Interviewer: The target is a ketosteroid isomerase-like enzyme: MLKSRHFLFSIIAITGLTAGTCSGIARAQLPEPGVSSAAPNPLTDSTANPGKMLLFQLEARFAKDVEERGGAGFASWFAADGVALGNGKAPLIGKVAIAKSATWSPKDYQLTWTPTDGAMGPSGDMGYTWGHFEGRSRDANGNPVLTSGRYITTWRKEPDGSWKVVLDAGANDAPAVGDCCKLPGS

The starting binder is a nanobody: QVQLQESGGGLVQPGSSLRLSCAASGFTFSHFDMHWVRQAPGKGPEWVSSIDHDGDETNYATSVKGRFSISRDNPSKTLYLQMNSLRPEDSAVYYCAAVLPIAFYFSHPIIHYRGQGTQVTVSS

Folding the sequences together gives this model.
């Protein structure tokens, strides 16, 4: 088992999940009983909105930093005690371990992601986001390679008021044909 | 321009030793896990050994464990494979391959760069 070098994909917040606004009618069922409230709009729904928009803004900044700096950008968003989990790999515990393993350059590997949803906890100082990630690179013949899956990122507000990632985890899409192809001894 | 150049192959007798080298250029060598993969005629590629990007962890195929030793020198951007007690079944073209660490999830490793290979032939 690889012990210290595995980390997980996180985040893009640029996507058009900014569905249109439903006016106050979405929250009030006035004299049109057959007209349901509009589907929840994450930007305006009072039960889904407090702090979710903040987390999506944090996601956007995180994604931009990773786009510009690759692994260094990724590691820089973790709290000192942050944890990164990967399938079949030992956890990376602490920002120092994550930074040691997150060594990719953005020219070699393009990690992008799109948040689907998230929620702020009742205390307002922790929340999570989840969505879809894609990793793009090239193989040895120069052919494009795409890896993808789902991710979750857990956020915490630090005593100084800044927000950091404290847990990052991913679940890759289905393995390559014949899920038997792990390297021996890893 | 990215290059991985293997050297050190040759024709040797059973029981002999060889040391393969792989010189890297055109990319940040210390960001990649390095692997040795071999391919005998008429067979698919066979993974031989790996070493993580900072040299802390090494792994070997069961068929070579105890006989082969992988190492790397990040300052000189060079990967090595010391092959001892060579057998006829070790005959193959040996390739070095660079693999991004983040590509190891549930899928097989994605070789990001690969060398041209060096021939190793073990026969009496």
């Amino acid at each position: 088992m690889l012990k210290s070098r595995h980390f997980l994909f996180s985040i893009i917040a640029i996507t058009g999940l900014t569905a249109g606004t439903c006016s106050g009618i979405a929250r009030a069922q006035l004299p049109e009983p057959g007209v349901s409230s509009a589907a929840p709009n994450p930007l305006t729904d009072s039960t889904a909105n407090p702090g979710k928009m903040l987390l999506f803004q944090l996601e956007a900044r995180f994604a931009k930093d990773v786009e510009e700096r690759g692994g260094a950008g990724f590691a820089s968003w973790f709290a000192a005690d942050g944890v990164a989990l990967g399938n079949g790999k030992a956890p990376l515990i602490g920002k120092v371990a994550i930074a040691k393993s997150a060594t990719w350059s953005p020219k070699d590997y393009q990690l992008t992601w799109t948040p689907t949803d998230g929620a702020m906890g009742p205390s307002g100082d922790m929340g999570y986001t989840w969505g879809h990630f894609e990793g793009r690179s090239r193989d040895a013949n120069g052919n494009p390679v795409l890896t993808s899956g789902r991710y979750i990122t857990t956020w915490r507000k630090e005593p100084d008021g800044s927000w950091k990632v404290v847990l990052d985890a991913g679940a890759n899409d289905a393995p390559a044909v014949g899920d038997c192809c792990k390297l021996p001894g890893s | 321009q990215v290059q991985l150049q293997e050297s050190g192959g040759g024709l040797v007798q059973p029981g002999s030793s060889l040391r393969l080298s792989c010189a890297a250029s055109g990319f940040t060598f210390s960001h990649f896990d390095m692997h040795w993969v071999r391919q005998a005629p008429g067979k698919g590629p066979e993974w031989v050994s790996s070493i993580d990007h900072d040299g802390d962890e090494t792994n070997y195929a069961t068929s070579v464990k105890g006989r082969f030793s992988i190492s790397r020198d990040n300052p000189s951007k060079t990967l090595y494979l010391q092959m001892n007690s060579l057998r006829p079944e070790d005959s193959a073209v040996y390739y070095c391959a660079a693999v991004l660490p983040i590509a190891f999830y549930f899928s097989h490793p994605i070789i990001h760069y690969r060398g041209q290979g060096t021939q190793v032939t073990v026969s009496s």

Where do they meet?

Designer: Numbering runs sequentially along each chain, with no antibody scheme. The binder's CDR1 meets target T103, and CDR2 forms salt bridges with target K100. CDR3 lies against target W104, D108, Y109, V145 and T147, while framework W47 rests on target L183 and P184. All structures and outcomes here are computed, not measured, and real binding may differ.

Interviewer: What does E57D do in CDR2?

Designer: Predicted binding is about the same. The acidic side chain gets shorter, and neither form keeps a contact with the target. The starting design remains the reference, meaning the best so far, on which each variant is built.

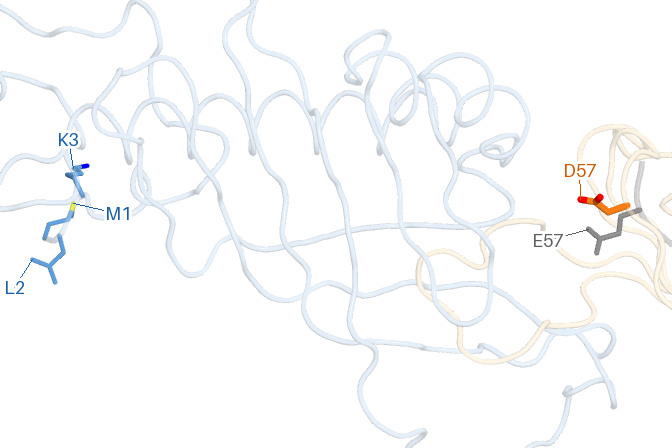
E57D with target M1, L2 and K3, showing the old side chain in gray, the new one in orange and target residues in blue. Only one of the repeated predictions is pictured each time, with dashes for its possible hydrogen bonds; only those that persist from model to model count as bonds in the text.

Interviewer: And F104T, in CDR3?

Designer: It is a comparable predicted binder. The phenylalanine has no lasting partner in this pose, and the smaller, polar threonine only grazes target L85, so removing the ring seems to cost little.

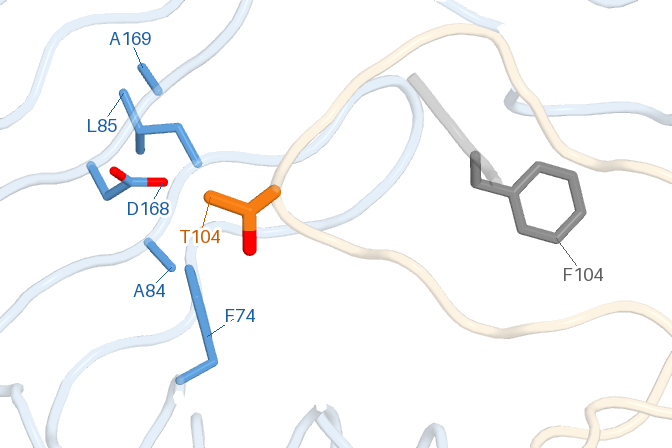
F104T with target F74, A84 and L85, the old binder laid onto the new pose.

Interviewer: What about N59D/F104Y, spanning CDR2 and CDR3?

Designer: The pair is predicted to bind about as well as the reference. Neither asparagine nor aspartate at binder position 59 engages the target. The tyrosine settles against target K89 and P184, but those added contacts bring no evident benefit.

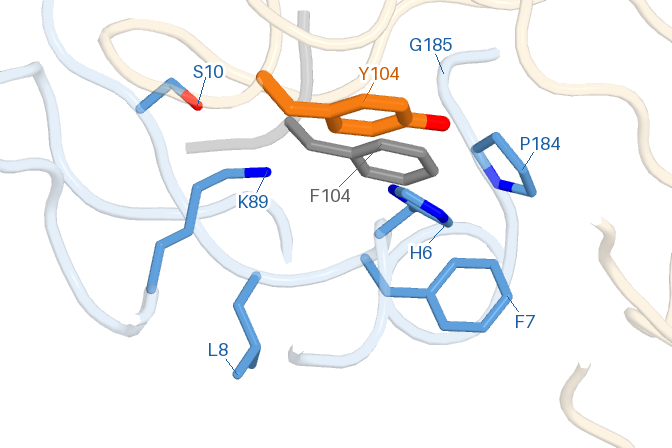
F104Y with target residues including K89, P184 and G185.

Interviewer: How does F104Q compare?

Designer: It makes no clear difference to predicted binding. The flexible, polar glutamine lies against target K89, the pose shifts, and binder I111 reaches target D179. None of the substitutions so far is kept.

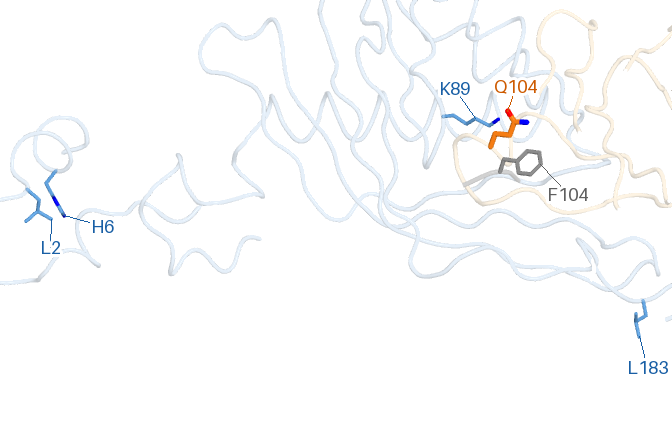
F104Q with target L2, H6, K89 and L183.

Interviewer: What happens with I102G in CDR3?

Designer: That variant is predicted to bind worse. Isoleucine sits against the aromatic target residues W104 and Y109. Glycine removes that hydrophobic side chain and loosens the backbone, and no reliable pose emerges. This version of the loop probably depends on the isoleucine as an anchor.

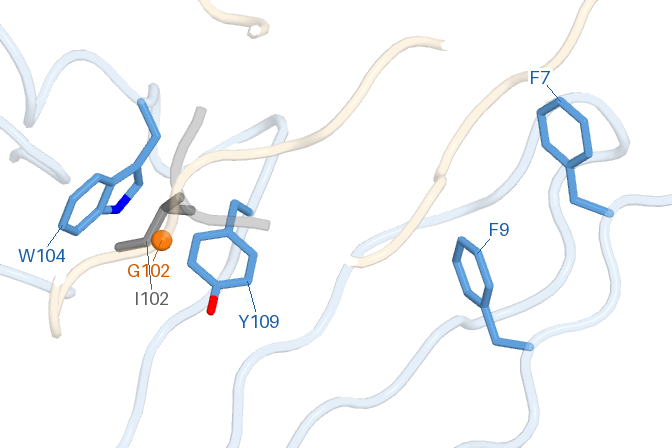
I102G with target F7, F9, W104 and Y109.

Interviewer: And H112F, further along CDR3?

Designer: It is a poorer predicted binder. Histidine leans on target D108 and hydrogen-bonds to the backbone of target R138. Phenylalanine keeps a ring but lacks the nitrogens for such a bond. That may explain the loss, though the new pose is too uncertain to interpret.

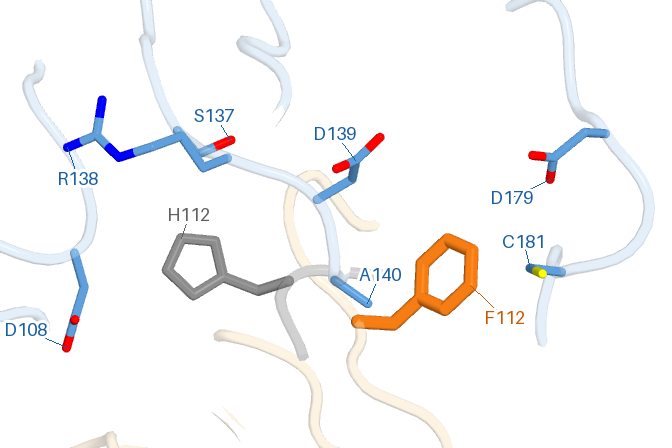
H112F with target residues including D108, S137 and R138.

Interviewer: What does H31Q do in CDR1?

Designer: Predicted binding is worse. Histidine fits against target T103, with hydrogen bonds involving the backbone of each residue. With glutamine, the binder cannot be placed with confidence. Glutamine can also form hydrogen bonds, so the ring's shape may matter.

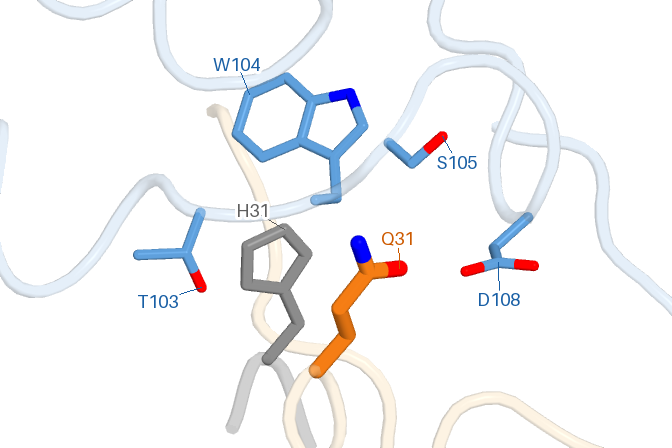
H31Q with target T103, W104, S105 and D108.

Interviewer: How about L100E in CDR3?

Designer: It is predicted to bind worse, so the starting design stays the reference. Leucine nestles among target W104, D108 and Y109. Glutamate would put a negative charge beside an aspartate and aromatic rings, a plausible mismatch, although there is no dependable pose to confirm it.

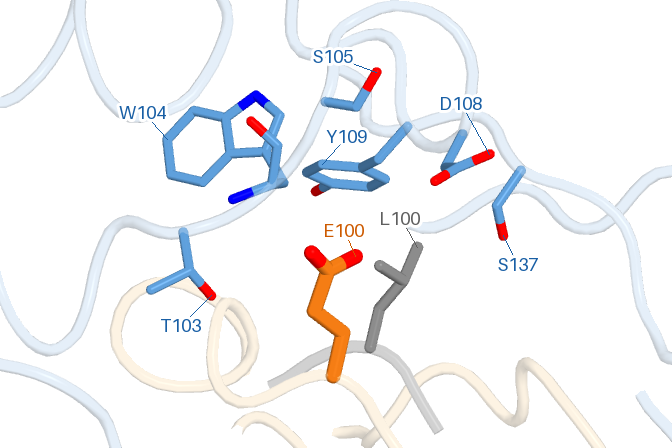
L100E with target residues including W104, D108 and Y109.

Interviewer: And its neighbor, with P101R?

Designer: This is a far better predicted binder and becomes the reference. Proline only brushes target T103, whereas arginine hydrogen-bonds to both the backbone and side chain of target S101, in a helix. Binder A103 also comes against target W104. A long hydrogen-bond donor apparently reaches polar groups that proline cannot use.

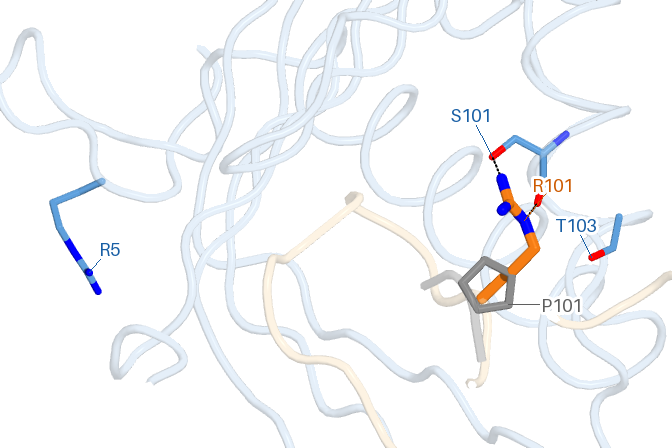
P101R with target R5, S101 and T103.

Interviewer: What comes of Y105W/S107N, both in CDR3?

Designer: The variant is predicted to bind better, and both substitutions carry forward. Tyrosine skims target L85, G86 and N87, while the larger tryptophan lies against target F74, F133, D168 and G170, a partly aromatic surface that plausibly suits its broad ring. Binder position 107 makes only light contacts, with target N87 and A176 as serine, and N87, K89 and N172 as asparagine. The two change together, so neither can take the credit alone.

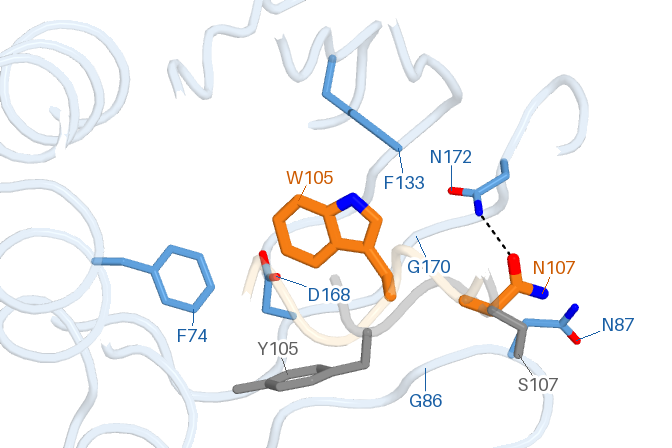
Y105W/S107N with target residues including F74, N87, F133 and N172.

Interviewer: What about F106L/N107F in the same loop?

Designer: Predicted binding holds level, and the reference stands. Leucine rests on target T147, as phenylalanine does. The new ring at binder position 107 turns a light touch on target N87 into firmer contact, and binder V37 meets target C181, without any net advantage.

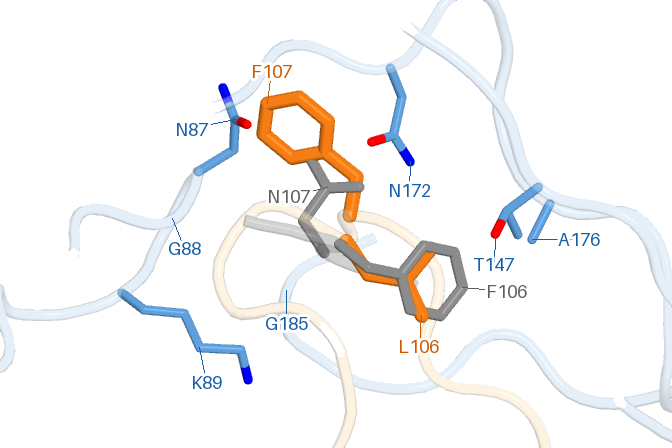
F106L/N107F with target residues including N87, T147 and N172.

Interviewer: How does R101S fare?

Designer: It makes a poorer predicted binder, so arginine stays. The short serine just grazes target S101 and T103, losing arginine's hydrogen bonds to the former. The pose shifts, and binder H112 loses a hydrogen bond to target D108. New contacts, of binder I102 with target W104 and binder I110 with target D139, do not compensate. Polarity without reach seems insufficient.

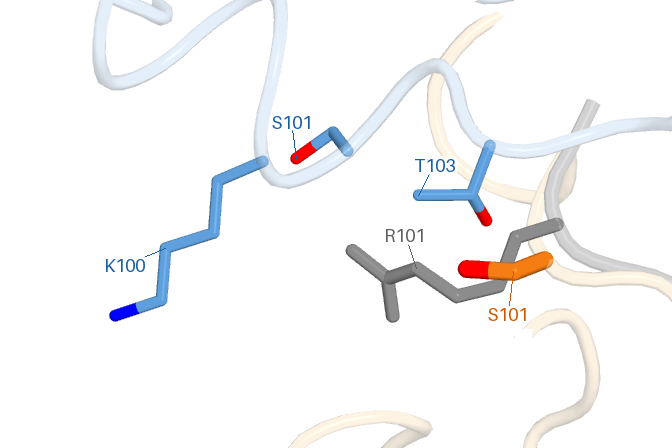
Binder R101S with target K100, S101 and T103.

Interviewer: What does I102G do on the current reference?

Designer: Here it is predicted to bind about equally well, and is not kept. Isoleucine's contact with target Y109 gives way to faint touches on target S4, W104 and Y109. As the pose shifts, binder L100, A103 and I110 meet target Y109, L111 and D139, respectively. The same substitution hurts the starting design, so the loop's newer anchors may make isoleucine less necessary.

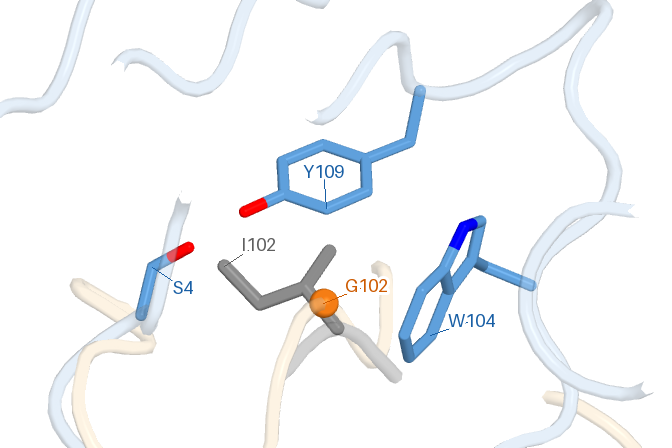
I102G with target S4, W104 and Y109.

Interviewer: And F106D?

Designer: It is predicted to bind better and becomes the reference. Phenylalanine simply rests against target T147. Aspartate keeps that contact and adds hydrogen bonds to target T147 and N172, suggesting that these polar strand residues prefer an acceptor to a hydrophobic group. The pose also shifts, which may contribute: binder L100 meets target Y109, while binder A103 bonds to that tyrosine through its backbone and contacts target L111.

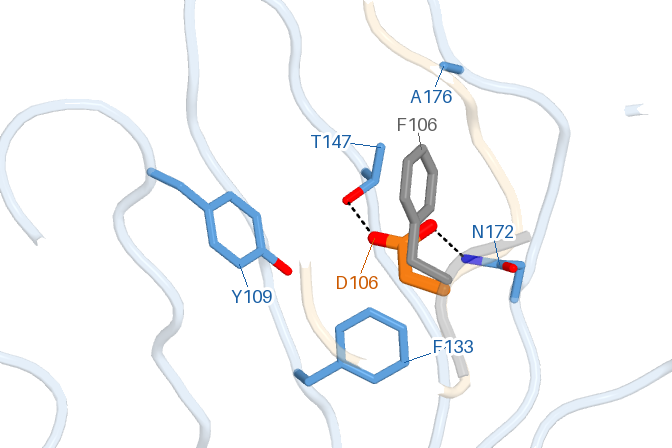
F106D with target residues including Y109, T147 and N172.

Interviewer: What happens with R101L/N107Q?

Designer: That pair is predicted to bind far worse and is dropped. Leucine gives up arginine's hydrogen bonds to target S101 and only brushes the surroundings. In the reference, binder N107 now hydrogen-bonds to target K89 and the backbone of target N87. The longer glutamine bonds to the N87 side chain instead, keeping the backbone bond to target N172. Binder D106 gains a bond to target Y109. The loss fits the R101S result, but either substitution could contribute.

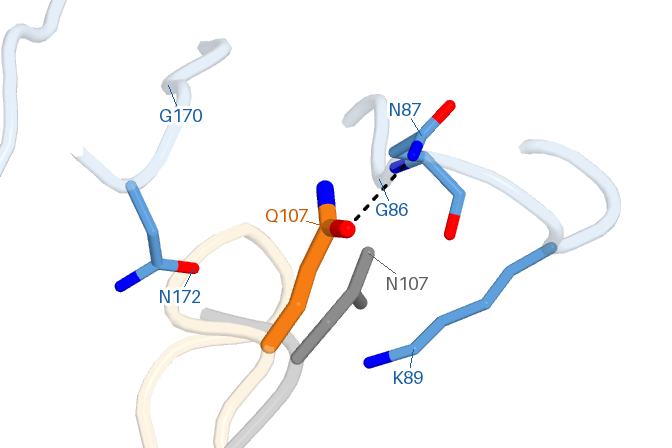
N107Q with target residues including N87, K89 and N172.

Interviewer: And F104P?

Designer: Predicted binding is essentially unchanged, so phenylalanine stays. In this reference, it lies across target A84, L85, G86, K89 and L92. Proline, compact but still nonpolar, meets target F74, A84 and L92 and preserves the backbone hydrogen bond to target K89. Binder D106 gains a bond to target Y109 while binder N107 loses its bond to target K89, changes that may offset each other.

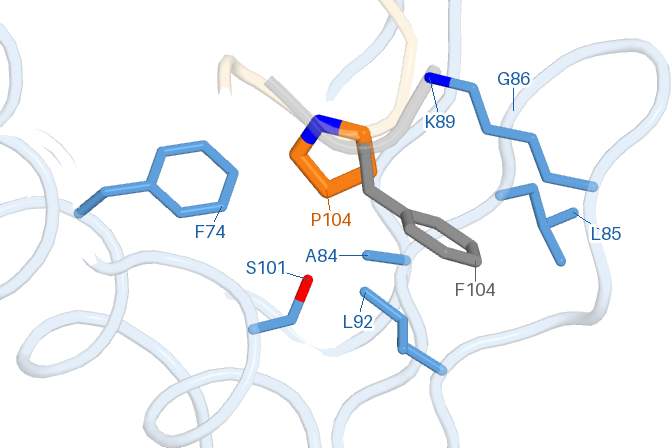
F104P with target residues including F74, A84, K89 and L92.

Interviewer: Which design comes out best overall?

Designer: The one carrying P101R/Y105W/F106D/S107N. It is predicted to bind far better than the start, with a confidently modelled interface. Its sequence is: QVQLQESGGGLVQPGSSLRLSCAASGFTFSHFDMHWVRQAPGKGPEWVSSIDHDGDETNYATSVKGRFSISRDNPSKTLYLQMNSLRPEDSAVYYCAAVLRIAFWDNHPIIHYRGQGTQVTVSS

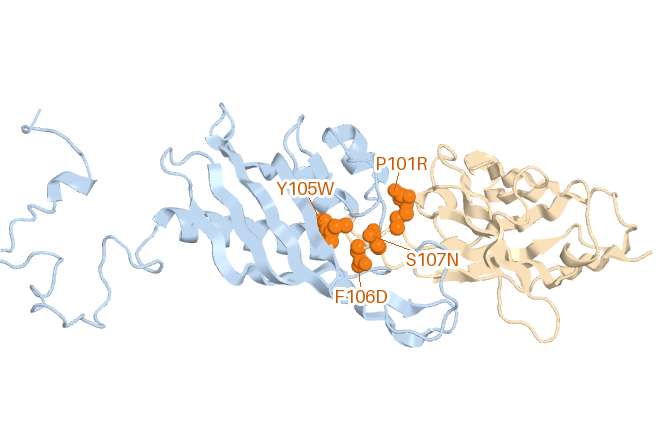
The whole final complex, with the target pale blue, the binder pale orange and the side chains that differ from the start as orange spheres.

Interviewer: So what does this target want from a binder?

Designer: The predictions favor an interface carried mainly by CDR3, with polar groups matched to polar partners. The clearest preferences are a long donor, arginine, at binder position 101 for target S101, and a short acceptor, aspartate, at 106 for target T147 and N172. Binder W105 and N107 are favored as a pair, placing a broad ring on the strands around target F133 and a small amide by target N87 and K89.

They also favor keeping binder histidines 31 and 112, facing target T103 and R138 respectively, and a hydrophobic binder L100 beside target Y109. Binder position 104 tolerates every replacement tried, so extra contacts alone do not ensure better predicted binding. The things to avoid in the binder are an acid at 100, a short or nonpolar residue at 101, glutamine at 31, phenylalanine at 112, and glycine at 102 unless the rest of the loop is well anchored.